Scientist: Let me set out the two chains first. The target is a SpoVG family protein from Clostridia, and the binder is a nanobody, a single antibody domain.
Target sequence: MTQNTTFKGNKNNNQKRKLPYIKVRIDKLVDVDDCNTKAFANVTVGGAVAIHGIRVMNSRKGLFVAMPASNYVDENGETKFSEIAHPISKEVRDLLNSKVMEAYHQALDEQQSEDESENMSEDESESFTQSM
Starting nanobody: QVQLVESGGGLVQAGGSLRLSCAASGLTFNILALGWFRQAPGKEREFVAAIIRDGSTYYADSVKGRFTISRDNSKNTQYLQMNSLKPEDTAVYYCAAEKLDDPRTREKIRYWGQGTQVTVSS

Folding the sequences together gives this model.
């Protein structure tokens, strides 16, 4: 009886410990008008697999995390998408999304702090991608 | 806002060559593909060739090995080199550009040029 329930109705920690460790690095912030991409990210999963080409993108419904996809054109001339990597569970998808968005906002805050420190006497020689 | 202008069409003898050009204006960072379609009288518009952002190229089986698509990003221009032309290649050739409208839903918009006539005589 109690053997059956030891870790099922227990708490959230058992579920979290089955999730992979996700480390994110923002490679580049993008600040270009009419460009849906806002950042490029690298994600390391479980300390073992690195996924490149993850992006923070804008859409009509706000920012989201886009997994890398390759494109091809079929025999009728229609562009198709083939995802290279993606989470297969909602829990991992939510975790990955959360970690990437957290890293993105941290990178924005660090860029803003650097810009404020430089603004005292600096000109506009800052890189195009570092405005804000 | 993308405008596409074709040029280079005309009359050519079978076995000959033509090079079509398509100049684009209003280029955005969301372009997925550039390409060519053609329509012969009384037929549906059909795919000819495409080049996507990573430079990969795609061709209809009927033109593979004879046609080559390329682009020059510095001039916002794409090209269709048509070699070994046959009478069945006679059609109006349309330049096309495909844009990702919403990256979340992967909705797309396609833009068309006005077309350029290619006529291949025996």
Residues are numbered sequentially along each chain. Where does the nanobody sit?

Colleague: On a patch of target strands, including Phe64, Tyr72, Val73, Gly77, Thr79, Phe81 and Glu83, and the loops beside them, including Asp34, Asn36, Ser59 and Arg60. The nanobody's CDR3 supplies most of the polar contacts, CDR1 and CDR2 flank it, and framework residues Phe37 and Phe47 pack near target Gly77. Everything here, poses and rankings alike, is a structure model's opinion of the interface; no laboratory has tested it.

Scientist: Start with a round in CDR3 carrying two mutations, Glu98Ala and Arg106Ile. Glu98 hydrogen-bonds target Thr79, while Arg106 packs on Phe81 and forms a salt bridge with Glu83. How is recognition altered?

Colleague: Recognition is predicted to worsen greatly, and the model no longer settles on a confident way of docking. Both replacements remove polar groups that face polar partners, which may be why, but the pair can't be separated. The starting nanobody remains the working design.

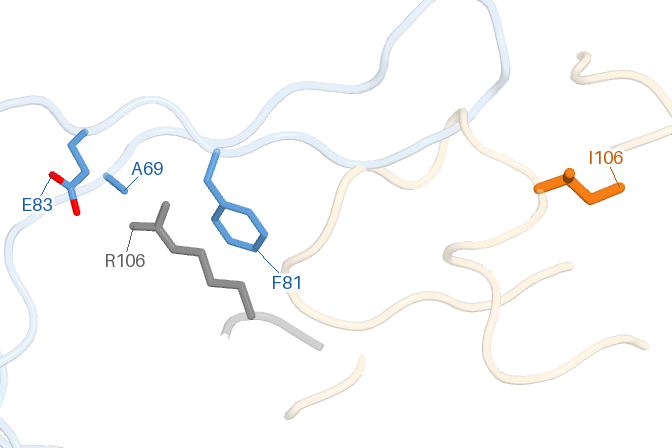
Close-up of Arg106Ile, with the old side chain gray, the new one orange and target residues Ala69, Phe81 and Glu83 blue, the variant laid onto the earlier design's pose. The close-ups each come from a single predicted structure, whose polar contacts are dashed; the discussion ignores those that don't recur across predictions.

Scientist: Now Asn30Gln in CDR1 with Tyr58Ile in CDR2. The Asn30 side chain hydrogen-bonds the backbone of target Asp34, and Tyr58 packs on Tyr72 and Val73. What is the binding consequence?

Colleague: Strongly reduced binding, by prediction, again without a trustworthy pose. Isoleucine is greasy but has no aromatic ring to lay against Tyr72, a plausible part of the problem. Glutamine's extra length could matter too. Neither mutation is kept.

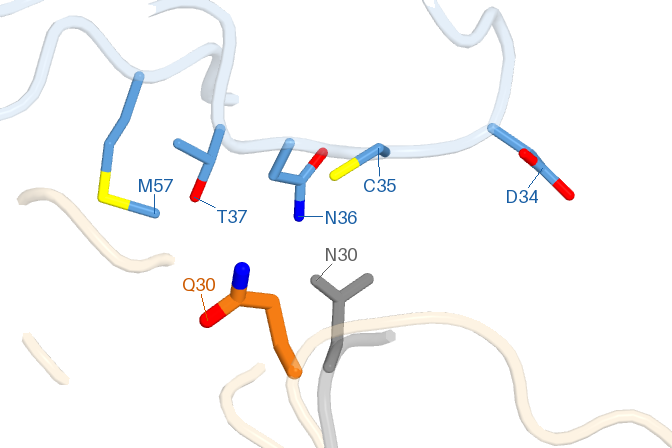
Close-up of Asn30Gln, with target residues Asp34, Cys35 and Asn36 among those drawn.

Scientist: Ile109Thr, near the end of CDR3? Ile109 has no steady contact with the target. Which ranks higher, the variant or the working design?

Colleague: The variant is predicted to be the stronger binder, by a plain margin, so Ile109Thr is carried forward. Thr109 doesn't touch the target steadily either, and elsewhere Asp101 loses its salt bridge with target Arg60. The contacts don't explain the gain.

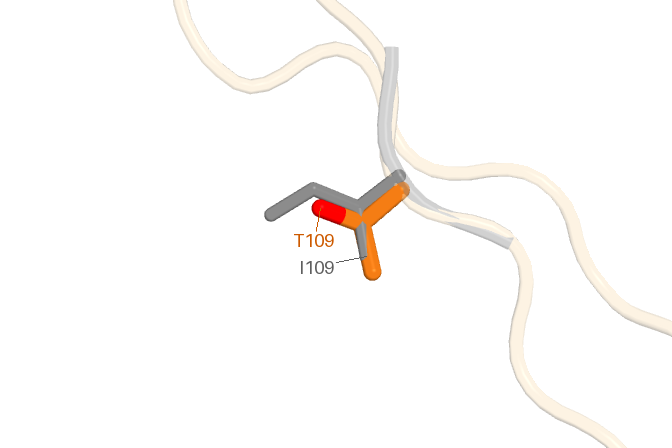
Close-up of Ile109Thr, where no target residue is close enough to be drawn.

Scientist: Consider Arg110Gly, at the end of CDR3. The Arg110 side chain hydrogen-bonds the backbone of target Gly77. Does recognition change?

Colleague: It worsens greatly in the predictions, and the docking becomes uncertain. Glycine has no side chain with which to make that hydrogen bond, and this is the only mutation in the round, so the loss probably traces to it. The working design keeps Arg110.

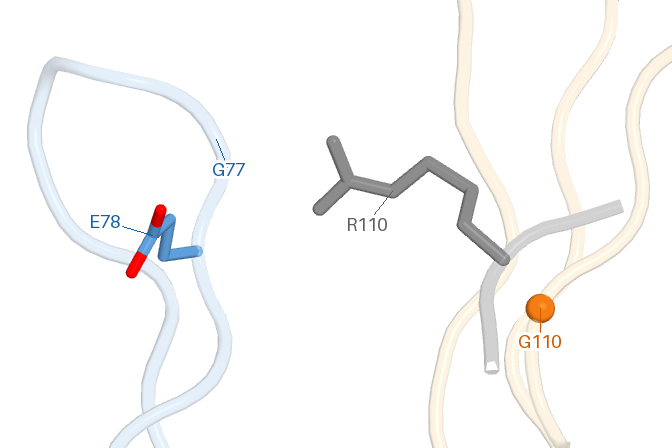
Close-up of Arg110Gly near target residues Gly77 and Glu78, the variant laid onto the earlier design's pose.

Scientist: What about Arg106Gly together with Lys108Pro? Arg106 packs on target Phe81 and pairs with Glu83, and the Lys108 side chain hydrogen-bonds the backbone of Thr79.

Colleague: Much reduced binding is expected, with no reliable pose. Glycine can't cover Phe81, and proline lacks lysine's charged amine, so either change could hurt. The round doesn't say which does, and both are dropped.

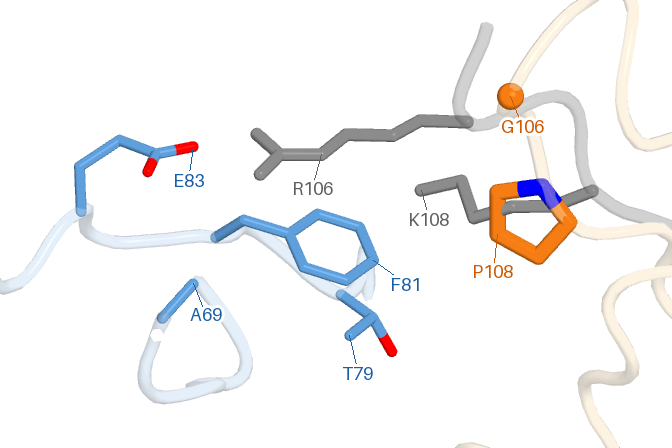
Close-up of Arg106Gly and Lys108Pro, with target residues Thr79, Phe81 and Glu83 among those drawn, the variant laid onto the earlier design's pose.

Scientist: Tyr58Phe and Pro103Phe keep things hydrophobic. Tyr58 packs on target Tyr72 and Val73; Pro103, in CDR3, packs on Asn36, Met57 and Phe64. Which version binds more strongly?

Colleague: The working design, according to the model, by a plain but not drastic margin. Both phenylalanines keep their predecessors' contacts, and Phe37 gains packing on Gly77. In CDR1, though, Phe29 loses Val32 and Asn30 loses its hydrogen bond to Asp34. The bulkier residue at 103 may disturb the fit, but the missing Tyr58 hydroxyl is an equally open explanation. Neither change stays.

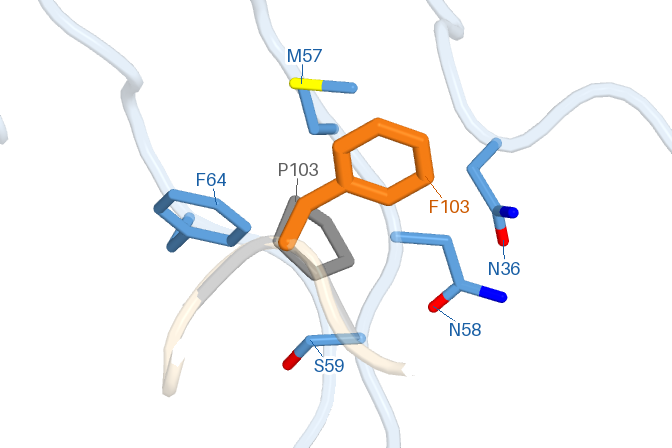
Close-up of Pro103Phe, with target residues Asn36, Met57 and Phe64 among those drawn.

Scientist: And Tyr58Asp alone, against the same Tyr72 and Val73?

Colleague: Recognition is predicted to worsen greatly, and the pose can't be trusted. Aspartate swaps a broad aromatic ring for a small negative charge, a poor match for a tyrosine and a valine. Tyr58 stays.

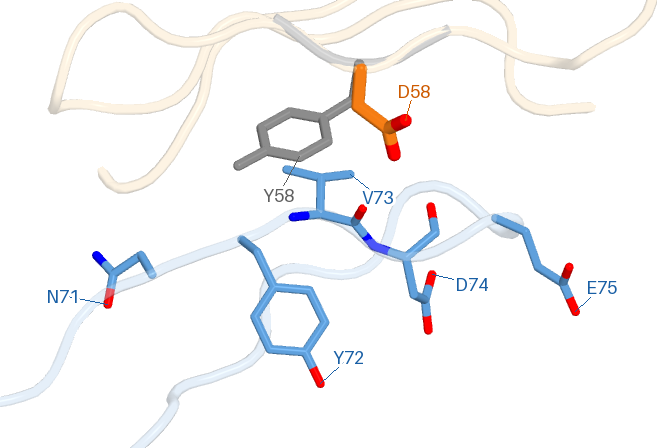
Close-up of Tyr58Asp, with target residues Tyr72 and Val73 among those drawn, the variant laid onto the earlier design's pose.

Scientist: Take Arg110Pro. The arginine still hydrogen-bonds the Gly77 backbone in the working design. What does proline do to binding?

Colleague: Greatly reduced binding is the prediction, again with no dependable pose. Like glycine, proline can't replace the arginine's hydrogen bond, so the two results agree. Arg110 remains.

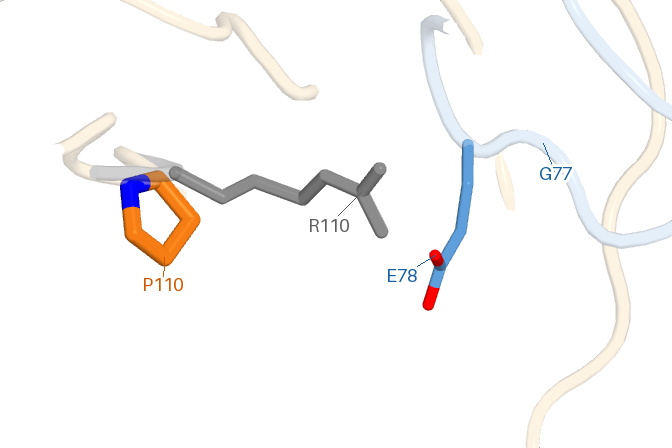
Close-up of Arg110Pro near target residues Gly77 and Glu78, the variant laid onto the earlier design's pose.

Scientist: Asp101Leu, in CDR3? In the working design Asp101 only grazes target Asn36. How do the two rank?

Colleague: The variant is predicted to bind more strongly, by a plain margin, and Asp101Leu joins Ile109Thr in the working design. Leu101 makes only a glancing contact with Arg60. That is too little to account for the improvement, so the cause stays open.

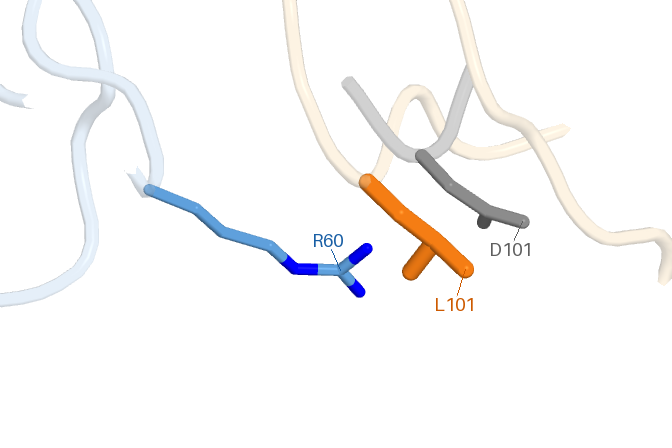
Close-up of Asp101Leu beside target residue Arg60.

Scientist: Now Ala33Ile in CDR1 with Glu107Pro in CDR3. Ala33 has a slight contact with target Thr79, and Glu107 forms a salt bridge with Arg60. Is recognition affected?

Colleague: It is predicted to become far worse, with the binding mode left unresolved. Proline can't form the salt bridge, and isoleucine is much larger than alanine. Either could be responsible. The working design is unchanged.

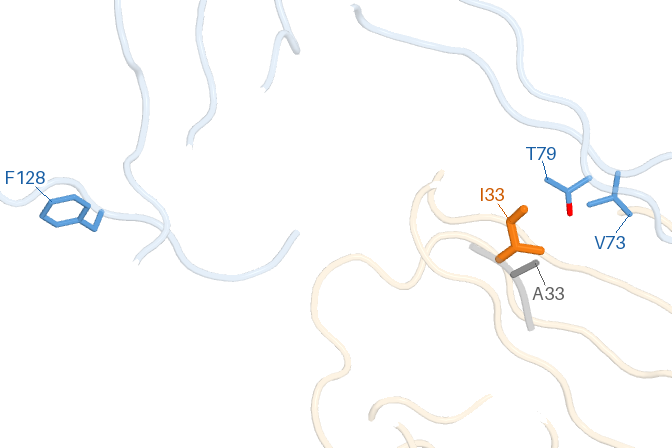
Close-up of Ala33Ile, with target residues Val73, Thr79 and Phe128 drawn.

Scientist: Leu27Ile is a subtle one, at the start of CDR1, where Leu27 has no steady target contact. What is the consequence?

Colleague: Essentially unaltered binding, as modelled. Ile27 makes no steady contact either, though Asn30 nearby loses its packing on target Asn36 and a hydrogen bond to that residue's backbone. Leucine and isoleucine are alike in size and greasiness, which fits the small effect. The mutation isn't carried forward.

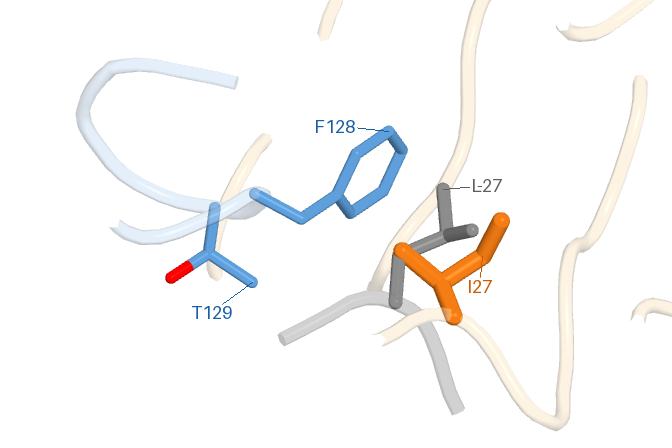
Close-up of Leu27Ile, with target residues Phe128 and Thr129 drawn.

Scientist: Thr28Ala in CDR1 comes with Arg106Tyr in CDR3. Thr28 has no steady contact, and in the working design Arg106 packs on target Phe81, without the Glu83 salt bridge. Which is stronger?

Colleague: Neither; the model rates them about equal, so the working design stands. Tyr106 still packs on Phe81, and the backbone of Ala28 hydrogen-bonds Ser127. Asn30 also gains packing on Cys35, and Asp102 a salt bridge with Arg60. An aromatic ring can plausibly replace arginine's packing against Phe81, though a two-mutation round can't prove it.

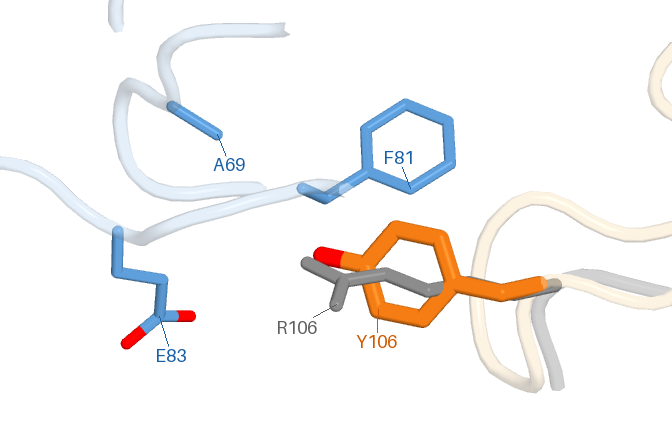
Close-up of Arg106Tyr, with target residues Ala69, Phe81 and Glu83 drawn.

Scientist: What of Asn30Ser with Asp54Val, in CDR1 and CDR2? Asn30 packs on target Asn36, hydrogen-bonds its side chain and reaches the backbones of Asp34 and Asn36. Asp54 has no steady contact.

Colleague: Recognition is predicted to improve plainly, and both mutations enter the working design. Ser30 merely brushes Asp34, so much of the old contact is gone. Val54 now packs on Ser131, and Glu98 adds packing on Thr79. The new valine contact may help, but the credit can't be divided.

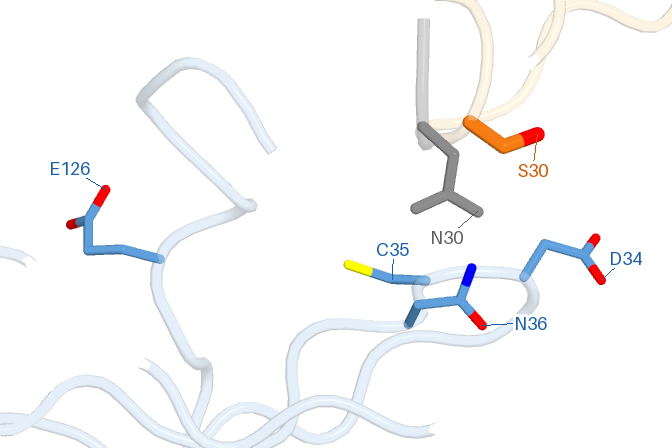
Close-up of Asn30Ser, with target residues Asp34, Cys35, Asn36 and Glu126 drawn.

Scientist: Phe29Tyr adds a hydroxyl in CDR1. Phe29 packs on target Val32, Cys35 and Phe128. What happens to binding?

Colleague: Predicted binding is about unaltered. Tyr29 keeps Val32 and Cys35, gives up Phe128, packs on Glu126 and Met132, and hydrogen-bonds both the side chain and backbone of Glu126. The added polar contacts may simply offset the lost packing. Phe29 stays.

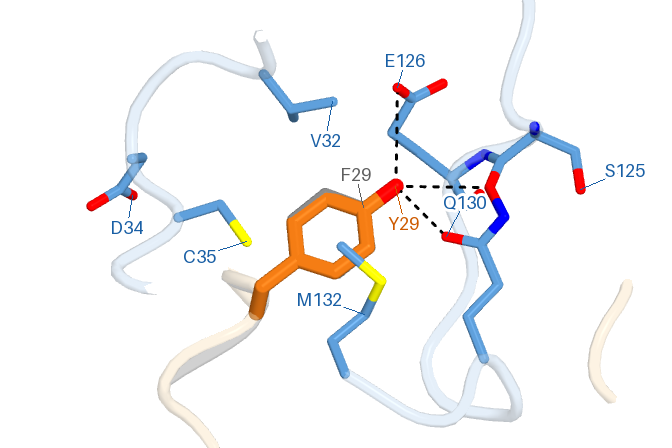
Close-up of Phe29Tyr, with target residues Val32, Cys35, Glu126 and Met132 among those drawn.

Scientist: Asp102Thr, in CDR3? Asp102 packs on target Ser59 and Arg60, and its side chain hydrogen-bonds the Arg60 backbone. Rank the two.

Colleague: The working design is predicted to be much the stronger, and the variant has no convincing pose. Threonine is still polar but lacks the negative charge that suits a neighbouring arginine, a likely reason for the drop. Asp102 is kept.

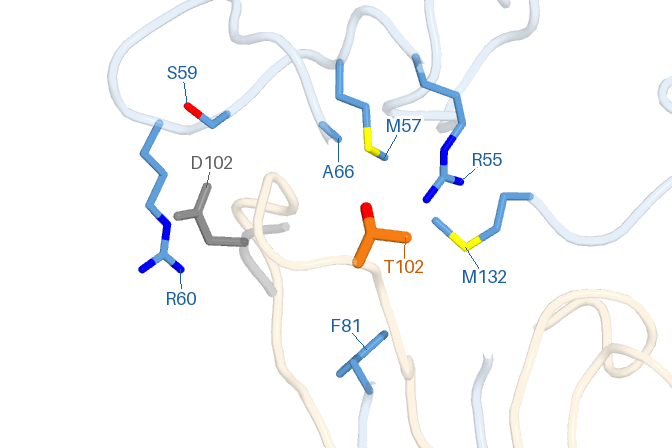
Close-up of Asp102Thr, with target residues Ser59 and Arg60 among those drawn, the variant laid onto the earlier design's pose.

Scientist: Arg104Glu reverses a charge in CDR3. Arg104 hydrogen-bonds target Ser59 and the backbones of Gly62 and Leu63, and packs on Phe64. How does recognition respond?

Colleague: It is predicted to worsen greatly. Glu104 keeps Ser59 and Phe64 but loses both backbone hydrogen bonds, and the whole pose shifts. Phe29 loses Cys35, Leu32 loses Phe81, and Glu98 loses its bond to the Thr79 backbone. A shorter, oppositely charged side chain probably can't do arginine's job here. Arg104 stays.

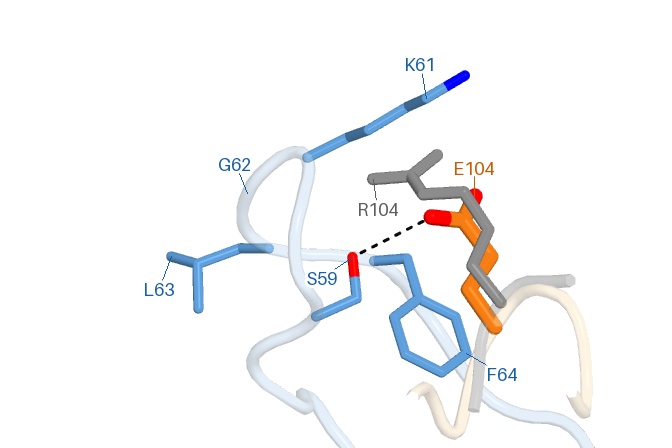
Close-up of Arg104Glu, with target residues Ser59, Gly62, Leu63 and Phe64 among those drawn.

Scientist: And Leu32Phe, in CDR1, where Leu32 packs on target Thr79 and Phe81?

Colleague: Greatly reduced binding, by prediction. The pose shifts and Phe32 has no steady contact. Leu100 picks up Phe81, but Phe29 loses Cys35, and Glu98 loses Thr79 and ends up near the like-charged Glu78. The larger ring may not fit where leucine does. Leu32 is retained.

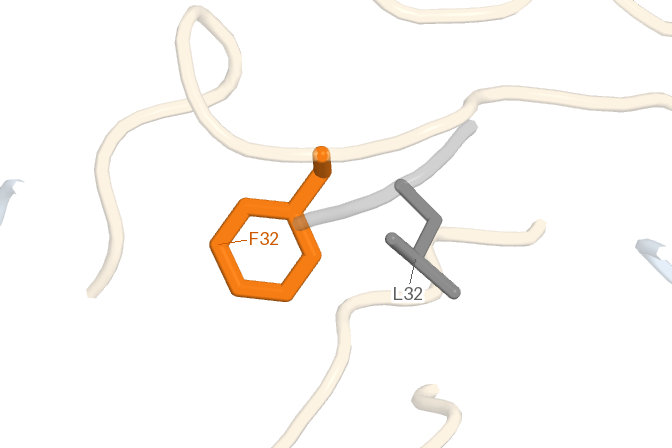
Close-up of Leu32Phe, the old binder laid onto the new pose, where no target residue is close enough to be drawn.

Scientist: Tyr58Glu with Arg110Ser? Tyr58 still packs on target Tyr72 and Val73, and Arg110 still hydrogen-bonds the Gly77 backbone.

Colleague: The working design is predicted to be far stronger, and the variant's docking is unresolved. This round can't split the blame, but Tyr58Asp, Arg110Gly and Arg110Pro each fare badly alone, so both changes are plausible culprits. Neither is adopted.

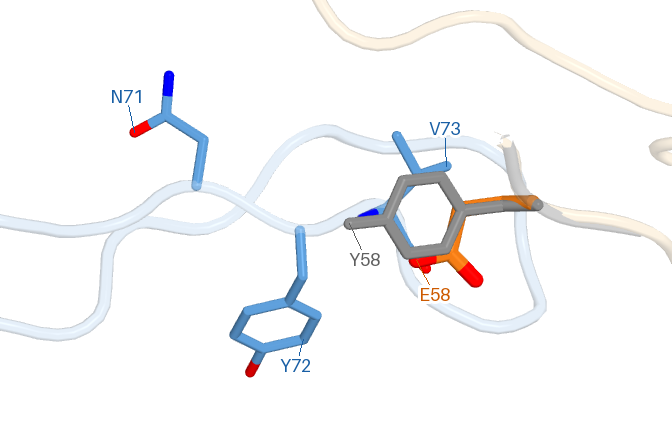
Close-up of Tyr58Glu near target residues Asn71, Tyr72 and Val73, the variant laid onto the earlier design's pose.

Scientist: So which design stands at the end?

Colleague: The one carrying Asn30Ser, Asp54Val, Asp101Leu and Ile109Thr. It is predicted to be far better than the start, with a confident modelled interface.
Final nanobody: QVQLVESGGGLVQAGGSLRLSCAASGLTFSILALGWFRQAPGKEREFVAAIIRVGSTYYADSVKGRFTISRDNSKNTQYLQMNSLKPEDTAVYYCAAEKLLDPRTREKTRYWGQGTQVTVSS

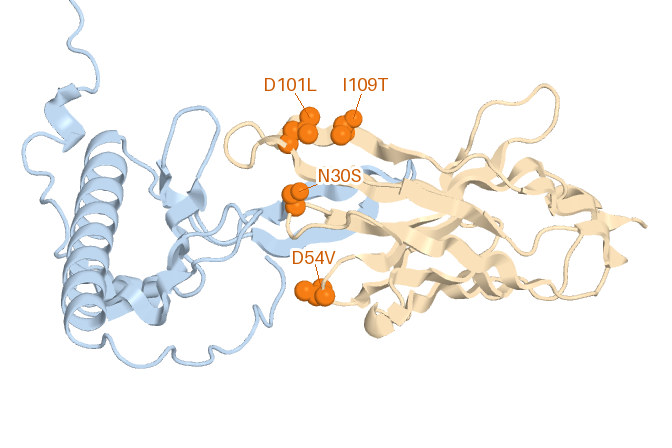
The whole final complex, with the target pale blue, the binder pale orange and the side chains that differ from the start shown as orange spheres.

Scientist: What does this target want from a binder, then?

Colleague: The predictions favor an arginine at binder position 110, reaching the Gly77 backbone; glycine and proline both fail there. Position 58 wants an aromatic ring against Tyr72 and Val73, and acids look wrong. Phenylalanine keeps the contacts, but its only round ranks worse alongside Pro103Phe, so the value of the hydroxyl is unsettled.

Scientist: And the rest of CDR3?

Colleague: They favor an acid at 102 beside Arg60, and arginine rather than glutamate at 104, beside Ser59 to Phe64. At 106, something that covers Phe81 seems to matter more than the Glu83 salt bridge, since tyrosine holds level while isoleucine and glycine sit in failing pairs. Glu98, Glu107 and Lys108 make polar contacts worth preserving, though they change only in pairs.

Scheme aside, in CDR1 leucine at 32 beats phenylalanine against Thr79 and Phe81, while 27 and 29 tolerate close relatives. The gains come at positions with little or no steady contact, 101 and 109, and from the pair at 30 and 54. So the safer course is to hold the anchors and vary the positions around them, remembering that contacts alone don't foretell which changes help.